Changing a minibinder against a DUF3887 domain-containing protein

Target, from unclassified Candidatus Rokubacteria: MIRMRALLGLTLVSLFGAGCGDRLAGATERAQAVLEARKANDIDRSLTAYGPTFYTHVSRDAWRAKLIETGRAAGQIEEYELAAWSSHYGVGWGRTGGVVQLKYRVRYALRAGDEVFVIFRPWFIGDAQLAGHHIVVPPERESGAPKSVK

Starting binder, 67 residues: EPPRLDVEISLLGDLSPELRARVRRDFGLTDEDDPNDVFVLREDPRTYFVFQRKKGTFSAHVSVEIQ

Backbone model:
């Protein structure tokens, strides 16, 4: 009688084991590979971290030029911090996969800004692919309000 | 520990006309792309990506904005 409820308990443990926490760690590795390479001023290394889906939107040479221009305008990356994230599974009902968005707050030598990475995994067991990247560098000192002299 | 982004999932056909036109322009979408087959995932007006169910293709916004 009560012996059959042990099987139901095992089922509940299995459901809790289906968490998705580790997928964010794999996604952060992709984004940080880009950020660390740029922090080291190794633009060519950063270009290797993007997946093939990313390069369907922009050529490798065009993106290299954009990263070099960003470095000239804002300065070299000095620090970055993950400020927010999202994770969605089941996007694209014809293909099983997940999408992770990572928003980094980035401090450059001359400016500060935000960088959003979009990481796609075409299968749960497939490699994470850096598929999108959006960089926003607002005007200098936009976030740093000077102390008011009153 | 960083907070979660609030991501909205919409169909292209359900977007405002202004945003729909912008998404079409950014991803090279035409009238041949059924607005009820294109999913748009966005965190804010500037950060989004699309999935076209019928084509099985995934595209993310790629840009640099330096002001």
């Amino acid at each position: 009688m009560i012996r059959m409820r042990a099987l139901l308990g095992l089922t509940l443990v299995s459901l809790f084991g289906a968490g998705c926490g580790d997928r964010l760690a794999g996604a952060t590795e992709r984004a940080q590979a880009v950020l660390e390479a740029r922090k080291a001023n190794d633009i060519d290394r950063s270009l290797t971290a993007y997946g093939p889906t990313f390069y369907t939107h922009v050529s490798r040479d065009a993106w290299r030029a954009k990263l070099i221009e960003t470095g000239r305008a804002a300065g070299q990356i000095e620090e970055y911090e993950l400020a927010a994230w999202s994770s969605h599974y089941g996007v694209g009902w014809g293909r099983t996969g997940g999408v992770v968005q990572l928003k980094y707050r980035v401090r450059y030598a001359l400016r500060a800004g935000d960088e959003v990475f979009v990481i796609f995994r075409p299968w749960f067991i497939g490699d994470a692919q850096l598929a999108g990247h959006h960089i926003v560098v607002p005007p200098e000192r936009e976030s740093g309000a000077p102390k008011s002299v009153k | 520990e960083p907070p979660r982004l609030d991501v909205e999932i919409s169909l292209l056909g359900d977007l405002s006309p202004e945003l729909r036109a912008r998404v079409r322009r950014d991803f090279g979408l035409t009238d041949e792309d059924d607005p009820n087959d294109v999913f748009v995932l966005r965190e804010d007006p500037r950060t989004y990506f699309v999935f076209q169910r019928k084509k099985g293709t995934f595209s993310a916004h790629v840009s640099v904005e330096i002001q």

The site spans target strands bearing Trp85, Val99, Val118 and His133 to Val137, a loop around Trp93, and a helical surface including Trp63, Thr70 and Ala73. The binder's N-terminal loop lies along target Trp85, and its last strand pairs with target His133 to Val137.

All structures and effects on binding described here are computed, not measured in a laboratory. Each step alters the parent sequence, meaning the best design so far.

Q: What do F58P, in the binder's fourth strand, and V62G, in its fifth, do together?

A: They are predicted to be beneficial, and both are kept. Pro58 retains the phenylalanine's contacts with target Val99 and Phe120 but loses Val118 and Ala131. Gly62 only grazes target Phe54 and Trp63, where valine rested. Binder Ser59 loses its hydrogen bond to target His57, while binder His61 gains a backbone hydrogen bond with target His133. Longer strand pairing may outweigh the losses, though neither change can be credited alone.

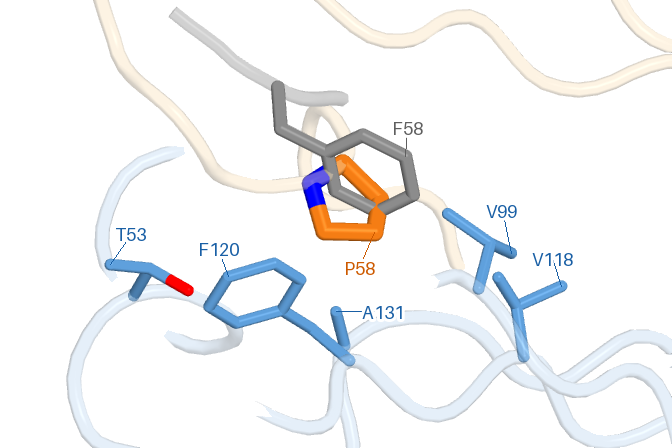
F58P with target Val99, Val118 and Phe120, showing the old side chain in gray, the new in orange and target residues in blue. Dashes in these pictures mark polar contacts in a single prediction; the description keeps to bonds found in a majority of the models.

Q: How does L5V, in the N-terminal loop, fare?

A: It is expected to reduce affinity, so leucine stays. Leu5 reaches target Ala84, Trp85, Gln101 and Lys103. Valine keeps only the Ala84 contact and the backbone hydrogen bond to Trp85, probably because it is shorter.

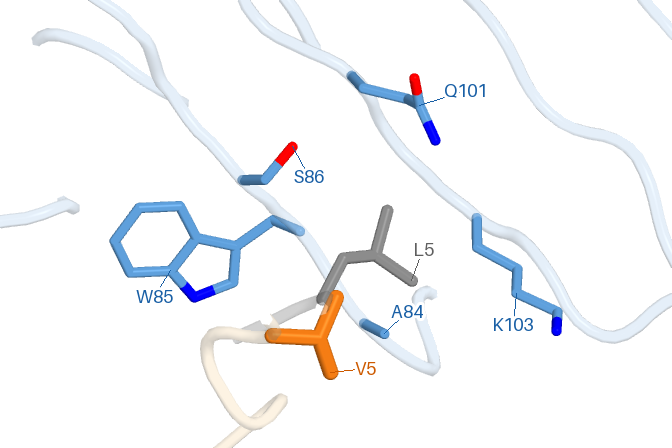
L5V with target Ala84, Trp85, Gln101 and Lys103.

Q: What about A60E, in the loop before the last strand?

A: This change is predicted to be harmful and is dropped. Alanine lightly touches target His57 and Ala131, whereas glutamate brushes target His134 in a shifted pose. A longer, charged side chain may not fit the original arrangement.

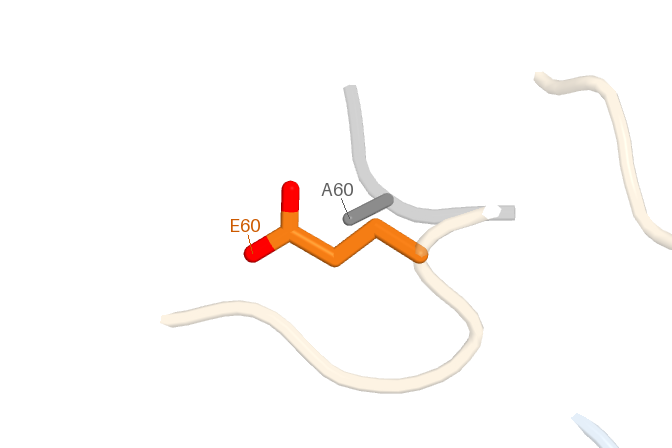
A60E, with the old binder laid onto the new pose and no target residue near enough to draw.

Q: What happens with F49M, in the third strand, plus A60L?

A: The pair is predicted to be severely damaging and is discarded. No reliable binding arrangement emerges. Losing the Phe49 ring against target Val118, or crowding at binder position 60, could be responsible.

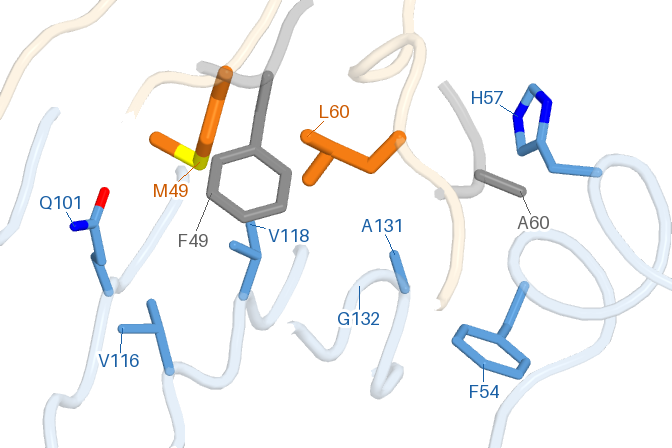
F49M and A60L with target His57, Val118 and Ala131.

Q: What does S59E do in the fourth strand?

A: It is predicted to be neutral, and the parent sequence stands. Serine now has no stable target contact and glutamate merely skims target His57, so little seems at stake.

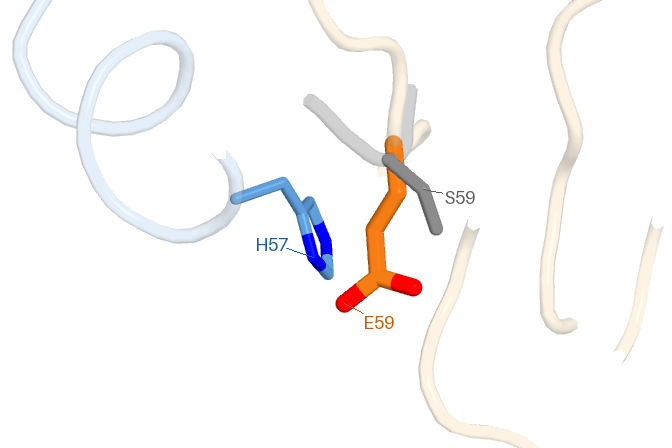
S59E with target His57.

Q: How do the loop changes R53I and A60F fare with S63L in the last strand?

A: They are predicted to weaken binding, and none is kept. The pose shifts, and binder residue 53 trades target Trp93 for Val91 and Gly92. Phe60 meets target Val118 and Ala131. Leu63 preserves strand pairing but replaces serine's hydrogen bond to target His134 with nonpolar contact. Binder Phe51 also leaves target Trp93, and the new packing apparently fails to repay these losses.

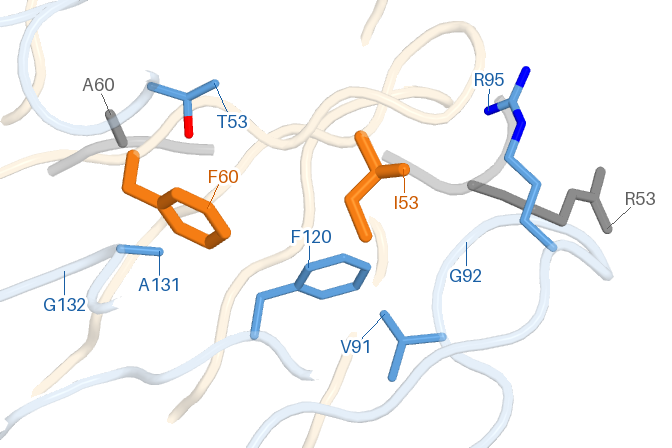
A60F and R53I with target Val91, Gly92, Phe120 and Ala131.

Q: What follows from I66R, in the last strand?

A: It is expected to reduce affinity sharply, so isoleucine remains. Ile66 nestles against target Thr70, Ala73 and Val137, while the arginine variant cannot be placed with confidence. This largely nonpolar patch probably accommodates a long, charged side chain poorly.

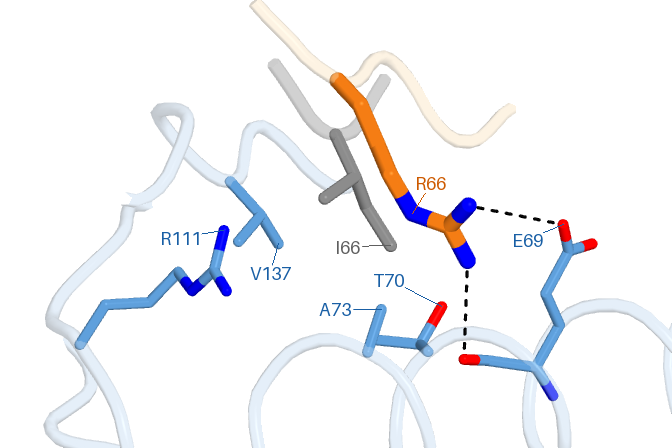
I66R with target Thr70, Ala73 and Val137.

Q: What follows from R4F, in the N-terminal loop?

A: It is expected to enhance affinity and joins the parent sequence. Arginine lies against target Trp85, phenylalanine against Ser86. Farther away, binder Pro58, Ala60 and His61 gain contacts with target Thr96, Phe120 and His57, respectively, so the benefit may come from how the whole binder settles.

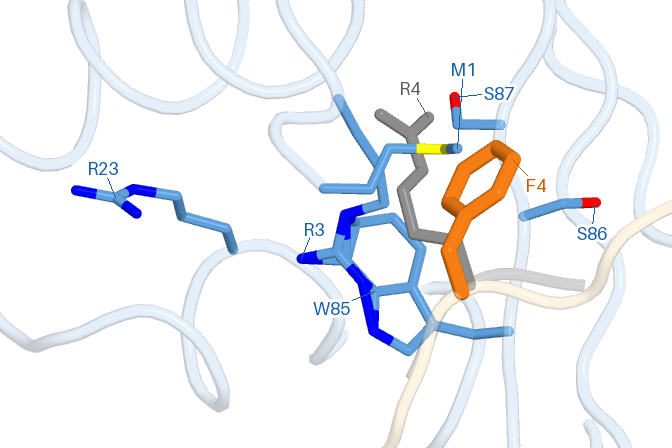
R4F with target Trp85, Ser86 and Ser87.

Q: How does the loop change D37E fare?

A: It is predicted to be deleterious and is set aside. Neither side chain holds a steady target contact. Binder Phe49 loses target Trp93 while other contacts form, which does not clearly explain the result.

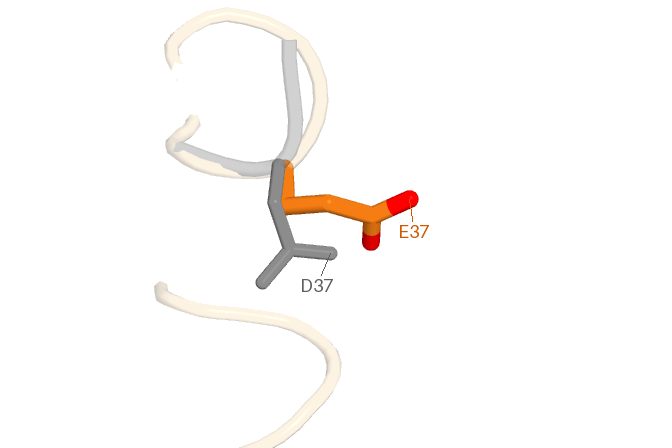
D37E, with the old binder laid onto the new pose and no target residue near enough to draw.

Q: What does F51Q do in the third strand?

A: The change is predicted to weaken binding and is dropped. Phenylalanine touches target Gly92 and Trp93, glutamine only Trp93. Binder Phe49 also loses target Gln101 and Val118, suggesting that a ring at position 51 helps seat this strand.

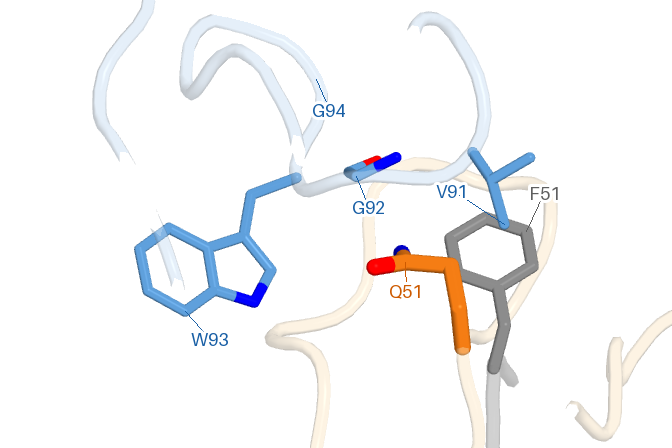
F51Q with target Gly92 and Trp93.

Q: What about E8D, in the first strand, together with D37E and F51Y?

A: This step is predicted to be advantageous, and all three changes carry forward. Tyr51 keeps a ring against target Trp93 and adds a hydrogen bond to the backbone of target Gly92. Binder residues 8 and 37 have no lasting target contact before or after. Tyrosine is the likeliest contributor, but it is not tested alone.

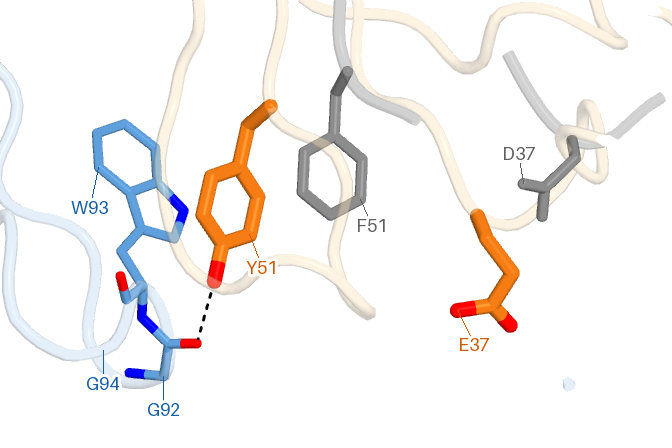
F51Y and D37E with target Gly92, Trp93 and Gly94.

Q: What happens with G56Y, in the fourth strand, plus A60I?

A: Together they are predicted to be very harmful, and neither is kept. In the parent sequence, Gly56 grazes target Trp93 and Gly94, and Ala60 fits against target Val118, Phe120 and Ala131. The variant's placement is uncertain, perhaps because one or both positions lack room.

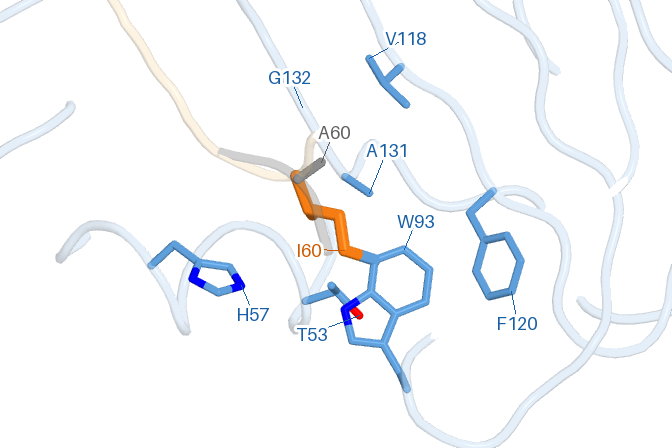
A60I with target Val118, Phe120 and Ala131.

Q: How do E43R and R46H, in the second and third strands, fare with A60R?

A: The trio is predicted to weaken binding greatly and is discarded. No dependable pose results. Charge reversal would remove the salt bridge from binder Glu43 to target Lys103, histidine might lose Arg46's contact with target Val136, and Arg60 would bring charge to a nonpolar patch. Any of these could contribute.

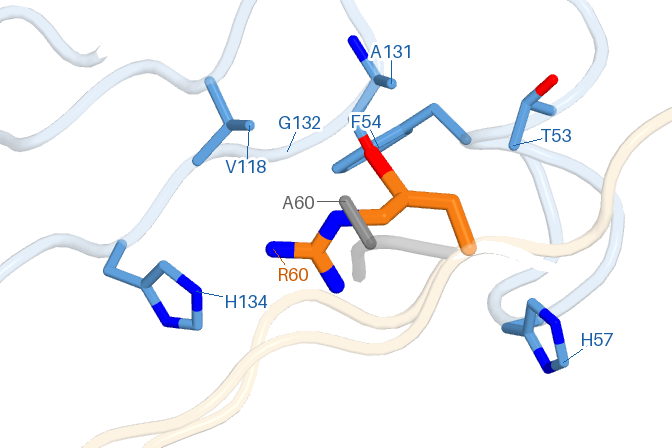
A60R with target Val118, Ala131 and His134.

Q: What about Y51M with the loop change H61W?

A: This pair is predicted to be strongly deleterious, leaving the parent sequence in place. The complex cannot be modelled confidently. Methionine lacks the hydroxyl that bonds to target Gly92, and bulky tryptophan may disturb His61's backbone hydrogen bonds to target His133 and His134.

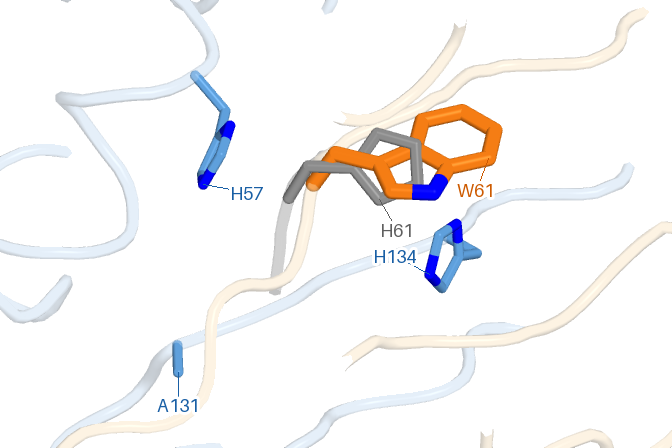
H61W with target His57, Ala131 and His134.

Q: What do F27Y in the helix, T57V in the fourth strand and I66L do together?

A: They are expected to reduce affinity substantially and are dropped. Binder residue 27 moves its faint contact from target His57 to His134, and residue 57 exchanges light touches on target Trp93 and Thr96 for packing against Phe120. Leu66 keeps target Thr70 and Val137 but swaps Ala73 for Glu69. Isoleucine's shape may matter, though this step cannot isolate it.

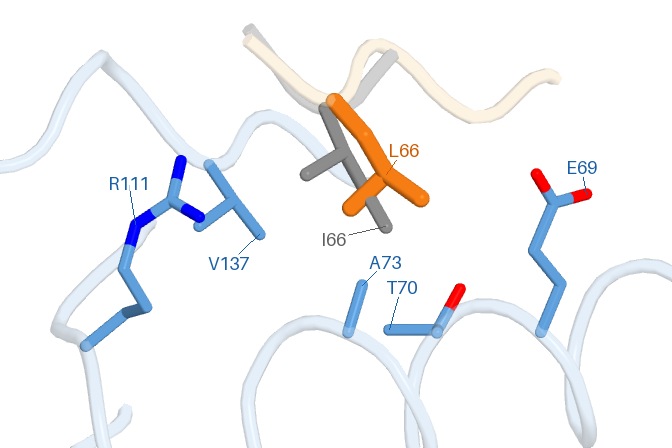
I66L with target Glu69, Thr70, Ala73 and Val137.

Q: How does P3R, in the N-terminal loop, fare?

A: It is predicted to be highly damaging, so proline stays. Arg3 keeps the backbone hydrogen bond with target Trp85 and adds one with Ala83. However, binder Pro2 loses its own bond to target Trp85, and binder Tyr48 and Phe49 both leave target Gln101. Proline's rigidity may help position the binder.

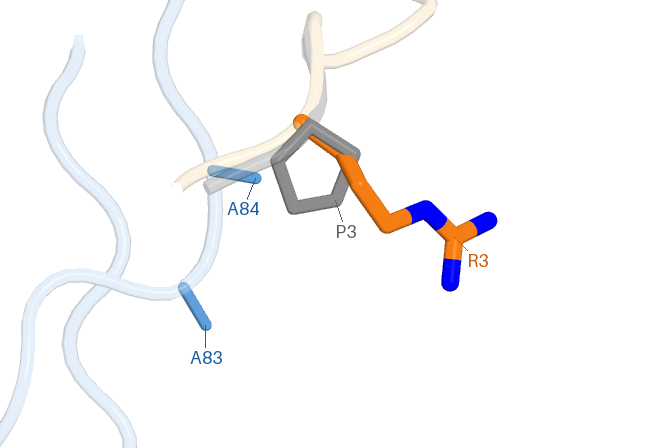
P3R with target Ala83 and Ala84.

The best design carries R4F, E8D, D37E, F51Y, F58P and V62G, which together are predicted to strengthen binding greatly over the start.

Final binder: EPPFLDVDISLLGDLSPELRARVRRDFGLTDEDDPNEVFVLREDPRTYFVYQRKKGTPSAHGSVEIQ

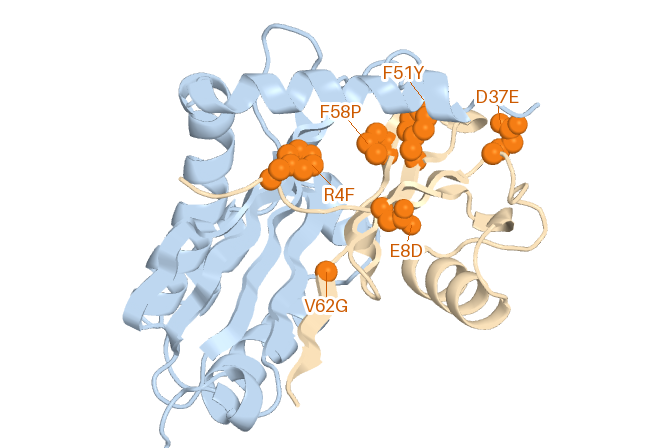
The final complex, with the target pale blue, the binder pale orange and side chains that differ from the start as orange spheres.

The predictions favor backbone pairing at both ends of the binder: Pro3 and Leu5 with target Trp85, and residues 61, 63, 65 and 67 with target His133, Ile135 and Val137. Among binder side chains, they prefer rigid Pro3, aromatic Phe4, the reach of Leu5 and nonpolar Ile66, along with Pro58 and Gly62 as a pair. Binder position 51 appears to need a ring beside target Trp93, preferably one that can also donate a hydrogen bond.

On less direct evidence, they favor keeping binder Phe49 against target Val99 and Val118, acidic Glu43 opposite target Lys103, and polar Ser63 beside target His134. They argue against shortening binder Leu5, placing arginine at 3 or 66, or enlarging Ala60, although only glutamate is tried alone there.